# Substitutions in a nanobody against a DUF433 protein

A leucine on a target helix sat among the side chains of this site, one turn from an aspartate on one side and a glutamine on the other. The target was a DUF433 domain-containing protein from Cyanophyceae, and the binder a nanobody (VHH). All structures and binding changes here were computed, and none was measured.

Target sequence: MAIAHPDITHNLDTKMSLTLVNEPIPLVTDANGVVRVSKTRVTLDTIVTAFLEGATAEEIVEQYPSLQLSDVYSIIGYYLRHKAEVDTYLLERQHRATEVRQEAERRFSPEGIRDRLLARRDRELGQNTI

Starting nanobody: QVQLVESGGGLVQAGGSLRLSCAASGSVSNLKIMGWYRQAPGKQRDFLAVISSSGATVYADSVKGRFTISRDNAKNTAYLQMNSLKVEDTAVYYCAANPGLTFEFDYWGQGTQVTVSS

Backbone model:
Amino acid sequence: MAIAHPDITHNLDTKMSLTLVNEPIPLVTDANGVVRVSKTRVTLDTIVTAFLEGATAEEIVEQYPSLQLSDVYSIIGYYLRHKAEVDTYLLERQHRATEVRQEAERRFSPEGIRDRLLARRDRELGQNTI
Amino acid sequence: QVQLVESGGGLVQAGGSLRLSCAASGSVSNLKIMGWYRQAPGKQRDFLAVISSSGATVYADSVKGRFTISRDNAKNTAYLQMNSLKVEDTAVYYCAANPGLTFEFDYWGQGTQVTVSS
Repeated sequence: MAIAHPDITHNLDTKMSLTLVNEPIPLVTDANGVVRVSKTRVTLDTIVTAFLEGATAEEIVEQYPSLQLSDVYSIIGYYLRHKAEVDTYLLERQHRATEVRQEAERRFSPEGIRDRLLARRDRELGQNTI
Repeated sequence: QVQLVESGGGLVQAGGSLRLSCAASGSVSNLKIMGWYRQAPGKQRDFLAVISSSGATVYADSVKGRFTISRDNAKNTAYLQMNSLKVEDTAVYYCAANPGLTFEFDYWGQGTQVTVSS
């Protein structure tokens, strides 16, 4: 008995002893709501756009050397599991950017500048008339 | 090469409804986003709605609650259901599509007229 062998349960546990850990997705959200790869300035937008254009994770790392290959694969996997949620995030960012650009163009276009000048003149005319 | 064809436009009274369709043909295997825009005479083209192949949607505030975008990926067709139409909705309506998730659309339809009368 004592001379037989190592505990078979212990040997089976050792052979089957890959400990699976929860690894966080390497993404962080900044104070402005922009999602970036952890410890880098590279956005989720950059990774997903490149992936959808057919780039491999290896090609993405070659273009953005601050990235770790394992992080890029993890993020692609996250996207594939959460397409609707990530698509919504990306589309709303594009919509918000378009609205900001259009507001700036309206405000500082020749027409927008003229409207602001007319409003100031009308205020001055009202004050002077009285 | 992708071709987009809009249909379903026409004349409708205020308060009425229309459903626009946009059928994509050609190299359509990878249209990630489809969308609708409109342009009234003398105005810039306005964004209305987009839908991704995963079903994610974004609407312009001006049409939220009245317009609904949907798509049939098997038919490569997008739809715009327009309810509670107003005279201000009178415009040419354009379908747009792109292989990537970007509002920089590569493909545009020729447009369909929607006229809302009081």

Numbering runs sequentially along each chain, without an antibody scheme. The leucine, target Leu91, lay against binder Ile33, Val50 and Val58, while CDR2 met the aspartate, Asp87, and CDR3 the glutamine, Gln94. Each variant was compared with the incumbent, the best design so far.

## L101W

Binder Leu101, in CDR3, touched target Leu52 and Asp87 and made a backbone hydrogen bond to Gln94. Predicted binding under L101W was impaired. Tryptophan reached Leu91 but lost the backbone bond, and binder Ser52 left Asp87, suggesting that the indole was too bulky.

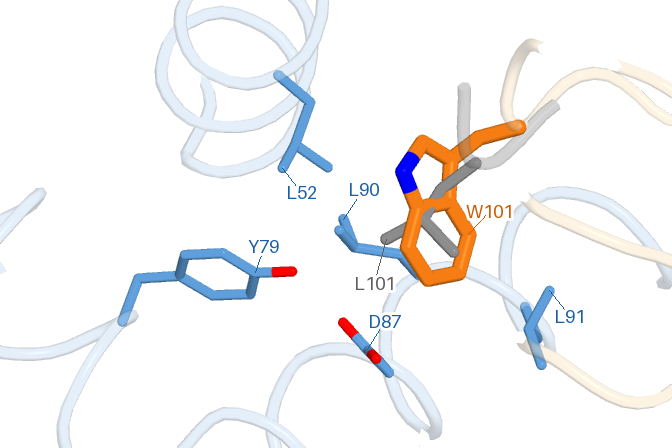
L101W beside target Leu52, Asp87 and Leu91, with the old side chain gray, the new one orange and target residues blue. Only one of the repeated predictions is pictured each time, with dashes for its possible hydrogen bonds; the description keeps to bonds found in a majority of the models.

## V50M, T102N and F103L

Binder Val50 touched target Leu91, and Thr102 grazed Gln94. Phe103 rested against Gln94 and His95, with a backbone bond to Gln94. With these substitutions, the modelled interaction was severely undermined. The binder shifted: Met50 extended to Gln94 and His95, Leu103 moved to Arg93 and Ala97, and Ser52 lost Asp87. The longer methionine may have displaced it, though no substitution was isolated.

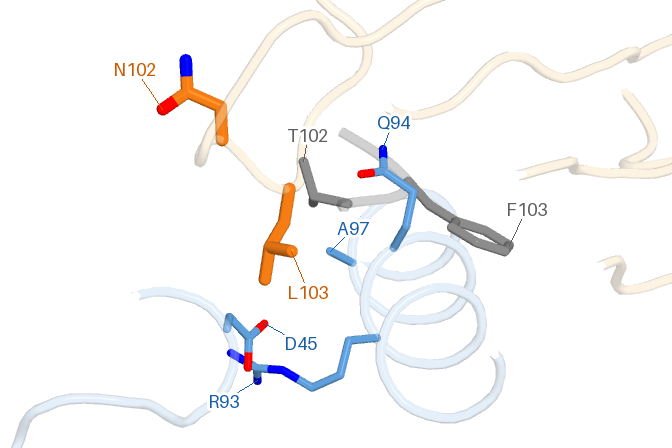
F103L and T102N near target Arg93, Gln94 and Ala97, with the old binder laid onto the new pose.

## I33L

Binder Ile33, in CDR1, lay against target Leu91. I33L was predicted to enhance affinity and became the incumbent. Leu33 kept that contact, and binder Leu101 now reached Leu91 too. Moving the side-chain branch outward probably let the hydrophobic groups fit more closely.

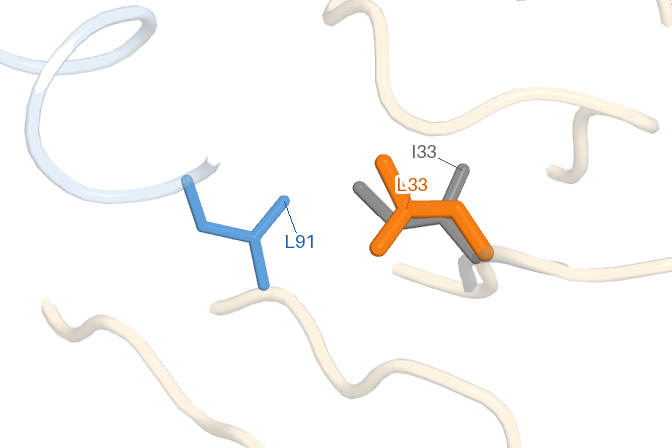
I33L beside target Leu91.

## S54R

Binder Ser54, in CDR2, touched target Lys83 and Ala84 and hydrogen-bonded to Asp87. The variant was dropped, with far worse predicted binding. Arginine formed a salt bridge with Asp87 and a hydrogen bond to Tyr79, but sat near the positive Lys83, and binder Ser52 lost Asp87. Crowding and repulsion plausibly outweighed the new bonds.

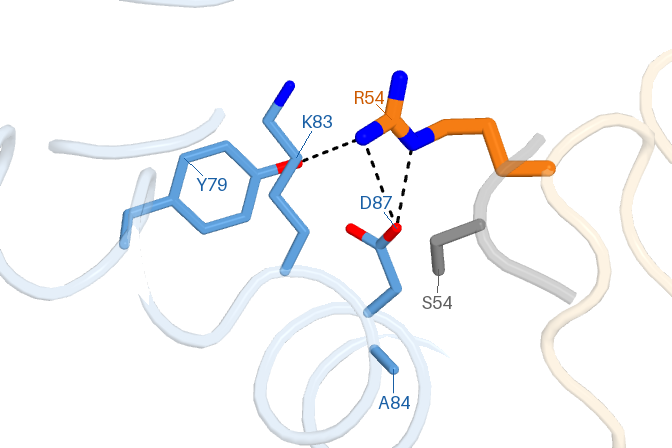
S54R among target Tyr79, Lys83, Ala84 and Asp87.

## S52G, S54D and F103W

Both binder serines hydrogen-bonded to target Asp87, while Phe103 lay along Gln94 and His95. Computed binding under this combination was heavily impaired. No reliable pose emerged, leaving no contacts to interpret. Removing both hydroxyls and placing a carboxylate near Asp87 could have hurt, as could the larger tryptophan.

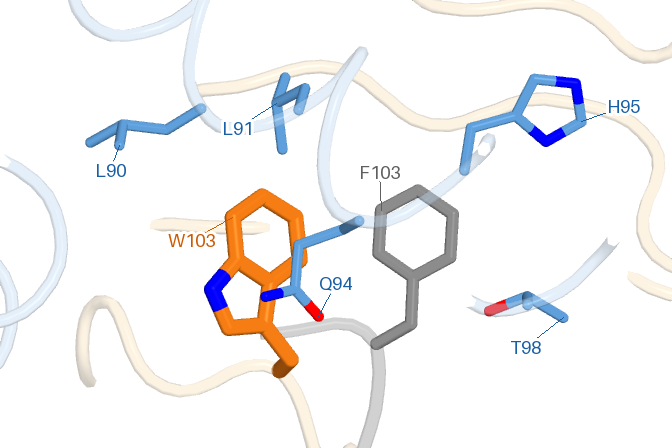
F103W near target Leu91, Gln94 and His95, with the variant laid onto the earlier pose.

## S52Y, A56Y and L101N

Binder Ser52 bonded to target Asp87, Ala56 touched Asp87 and Thr88, and Leu101 nestled among Leu52, Asp87, Leu90 and Leu91. With these substitutions, the predicted interaction was badly undermined. The binder could not be placed with confidence. The tyrosines may have crowded the helix, while asparagine removed hydrophobic surface.

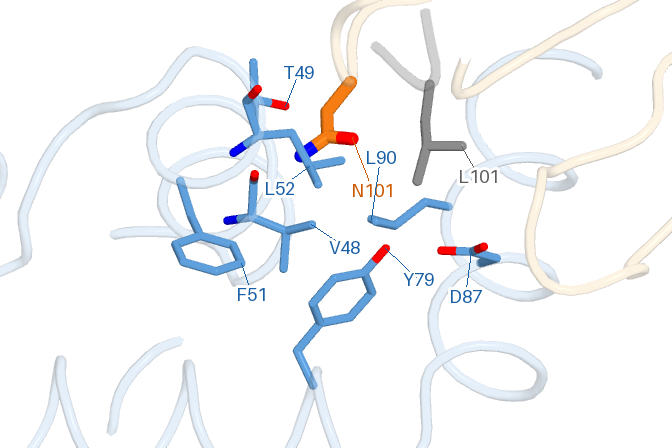
L101N near target Leu52, Asp87 and Leu90, with the variant laid onto the earlier pose.

## L101D

Here only binder Leu101 changed, in its niche between the target leucines and Asp87. L101D was predicted to reduce affinity greatly. No dependable pose was found. Burying a carboxylate among leucines, beside another acid, would probably be costly.

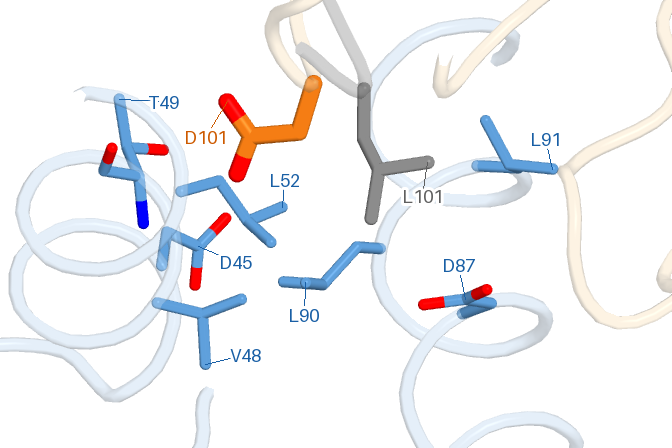
L101D near target Leu52, Asp87, Leu90 and Leu91, with the variant laid onto the earlier pose.

## S52G, Y59K and L101V

Binder Ser52 bonded to target Asp87, Tyr59 brushed His95, and Leu101 filled the leucine patch. This variant was discarded, its modelled binding far worse. In a shifted pose, Gly52 only skimmed Leu91, Lys59 had no lasting partner, and Val101 moved to Gln94. Binder Glu104 gained a salt bridge with target Arg101. Losing the hydroxyl and shortening the leucine may together have loosened the original grip.

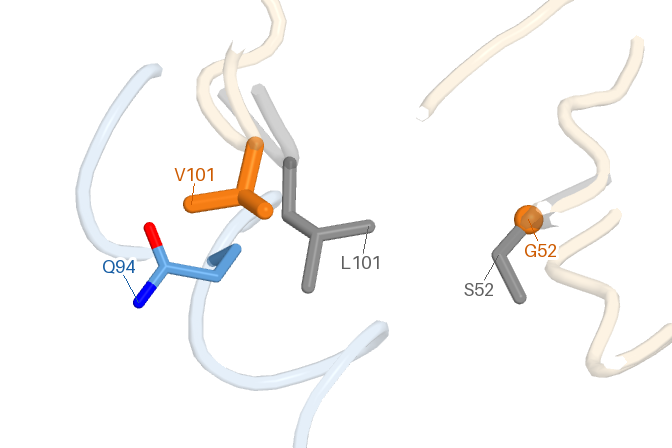
L101V and S52G with target Gln94, the old binder laid onto the new pose.

## S53D

Binder Ser53, in CDR2, had no consistent target contact. Predicted binding under S53D was essentially preserved, and the incumbent stayed. Aspartate formed a salt bridge with target Lys83 but also approached Asp87, so attraction and repulsion may have cancelled. Binder Thr102 also lost a hydrogen bond to Gln94.

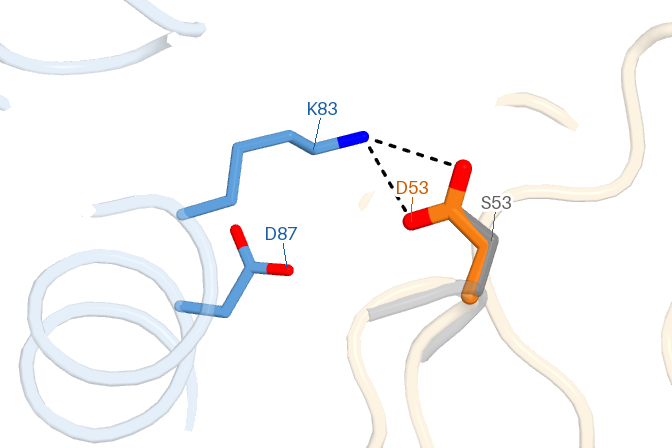
S53D near target Lys83 and Asp87.

## L101N

Binder Leu101, which touched target Leu52, Asp87, Leu90 and Leu91, was now changed to asparagine alone. The computed interaction was undermined. The pose shifted, Asn101 merely grazed Gln94, and binder Ser52 lost Asp87. An amide of roughly leucine's size apparently could not replace its hydrophobic character.

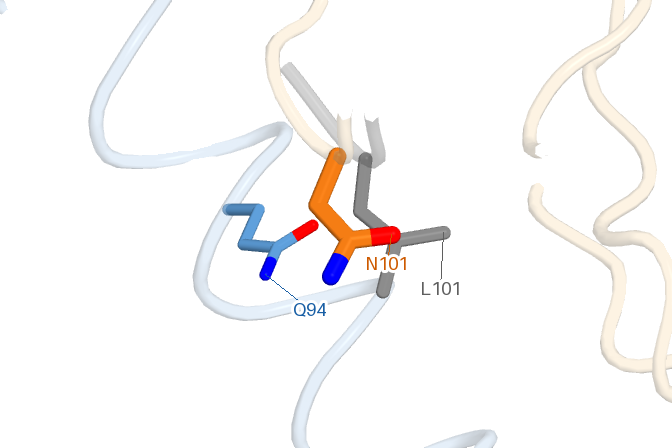
L101N near target Gln94, with the old binder laid onto the new pose.

## V28G, L101F and F103L

Binder Val28, in CDR1, made no stable target contact, Leu101 occupied the leucine patch, and Phe103 met target Gln94 and His95. The combination was predicted to be about neutral for affinity and was not carried forward. Gly28 stayed uninvolved, and Phe101 and Leu103 kept their predecessors' partners. Phe101 added a backbone bond to Gln94 while Thr102 lost its own bond there, perhaps an even trade.

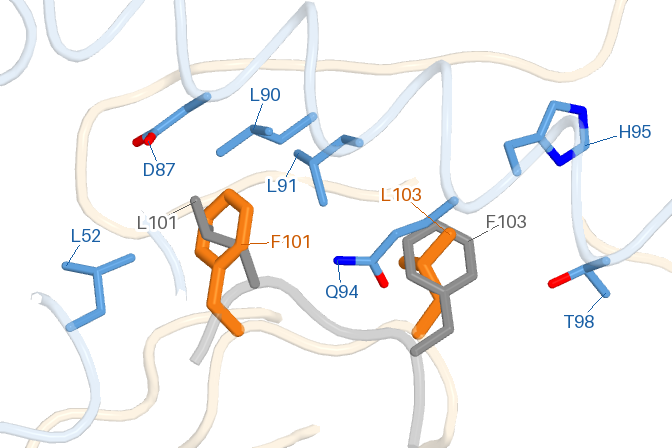
L101F and F103L against target Leu52, Leu90, Leu91, Gln94 and His95.

## F103N

Binder Phe103 covered target Gln94 and His95 and bonded to Gln94 through its backbone. F103N was dropped, with far weaker predicted binding. No credible pose remained. Asparagine could in principle make the same backbone bond, so the loss of nonpolar surface was the likelier cause.

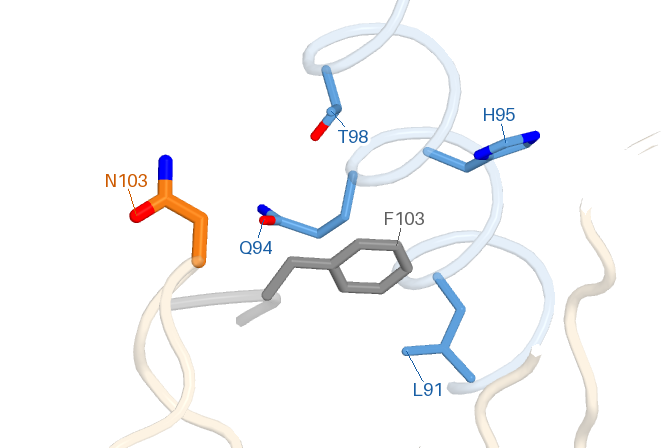
F103N near target Leu91, Gln94 and His95, with the variant laid onto the earlier pose.

## S54N, A56F and F103W

Binder Ser54 and Ala56 sat against the target helix around Asp87, and Phe103 against Gln94 and His95. Modelled binding under these substitutions was severely impaired. The complex had no trustworthy arrangement. Every side chain had grown, making crowding plausible, though none could be singled out.

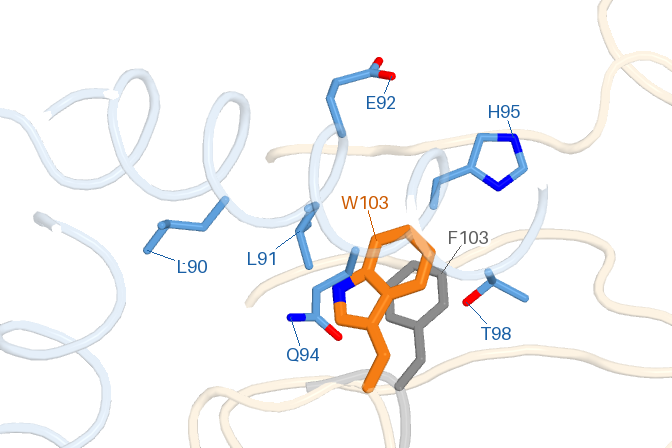
F103W near target Leu91, Gln94 and His95, with the variant laid onto the earlier pose.

## S53D, A56G and V58A

In binder CDR2, Ser53 had no regular partner, Ala56 touched target Asp87 and Thr88, and Val58 touched Leu91, Glu92 and His95. With these substitutions, the predicted interaction was reinforced, and the variant became the incumbent.

Gly56 lightly skimmed the helix, Ala58 kept Leu91 and Glu92, and Asp53 sat near Asp87 without the Lys83 salt bridge. Binder Thr57 gained a backbone bond to Thr88, Leu101 regained one to Gln94, and binder Asp61 paired with target Arg96. Since S53D alone had been neutral, the smaller side chains probably helped by letting the backbone approach.

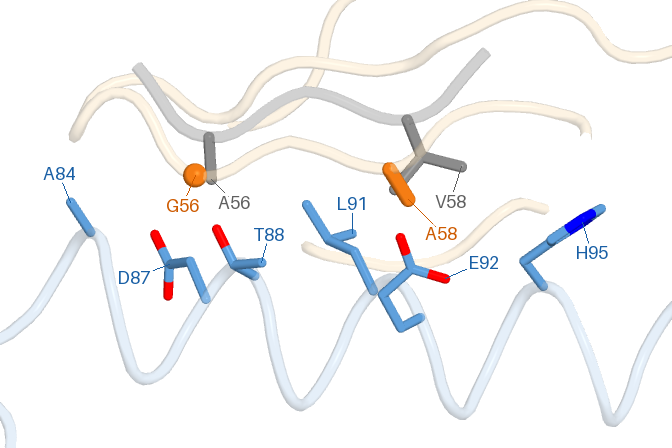
A56G and V58A along target Asp87, Thr88, Leu91 and Glu92.

## G100R, L101F and F103L

In binder CDR3, Gly100 had no persistent contact, Leu101 touched target Leu52 and Asp87, and Phe103 touched Leu91, Gln94 and His95. The combination was predicted to enhance affinity and was kept.

Phe101 extended to Leu90 and Leu91, Leu103 held Gln94 and His95, and both retained backbone bonds to Gln94. Arg100 found no steady partner. L101F and F103L had been neutral alongside V28G, so the reshaped CDR2 or an indirect effect of arginine may have mattered; the contacts did not settle it.

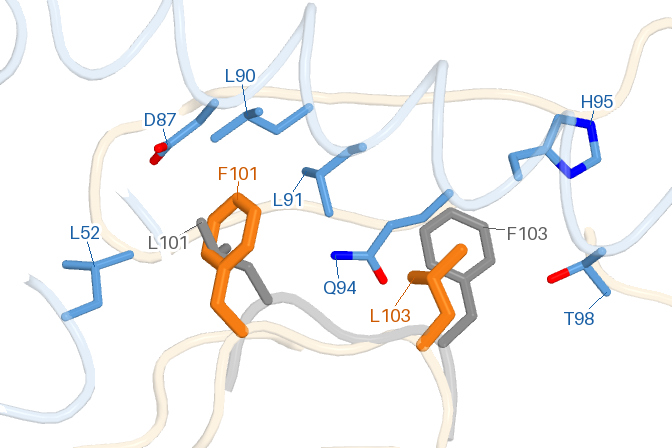
L101F and F103L against target Leu52, Leu90, Leu91, Gln94 and His95.

## What the predictions favor

The best design carried I33L, S53D, A56G, V58A, G100R, L101F and F103L. Its predicted binding was far better than the start's, with a confidently modelled interface.

Final nanobody: QVQLVESGGGLVQAGGSLRLSCAASGSVSNLKLMGWYRQAPGKQRDFLAVISDSGGTAYADSVKGRFTISRDNAKNTAYLQMNSLKVEDTAVYYCAANPRFTLEFDYWGQGTQVTVSS

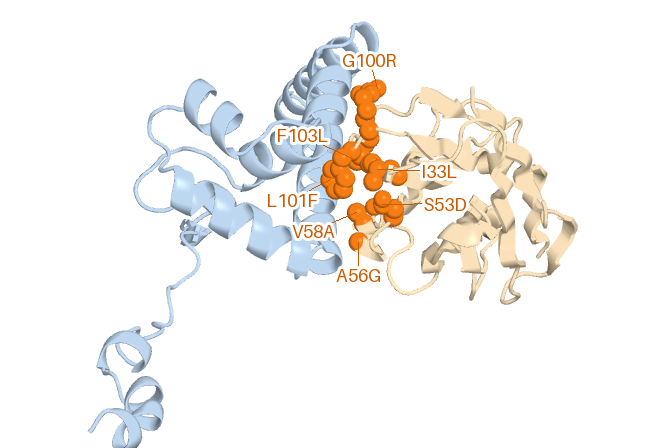
The final complex, with the target pale blue, the binder pale orange and side chains differing from the start as orange spheres.

The predictions favored hydrophobic cover for target Leu91, from binder Leu33, Val50 and Ala58. Binder position 101 suited leucine or phenylalanine against target Leu52, Leu90 and Leu91, and position 103 suited the same pair against Gln94 and His95. Both positions also offered backbone bonds to Gln94. CDR2 fared best with small residues: serine at 52 bonding to target Asp87, serine at 54, and glycine at 56 with alanine at 58, a pair tested only together.

The changes to avoid were polar residues at binder 101 or 103, tryptophan at 101 and arginine at 54. Replacing Ser52, or placing aromatics at 56 or tryptophan at 103, also accompanied large predicted losses, though only in combinations. A new salt bridge was not enough by itself to improve predicted binding.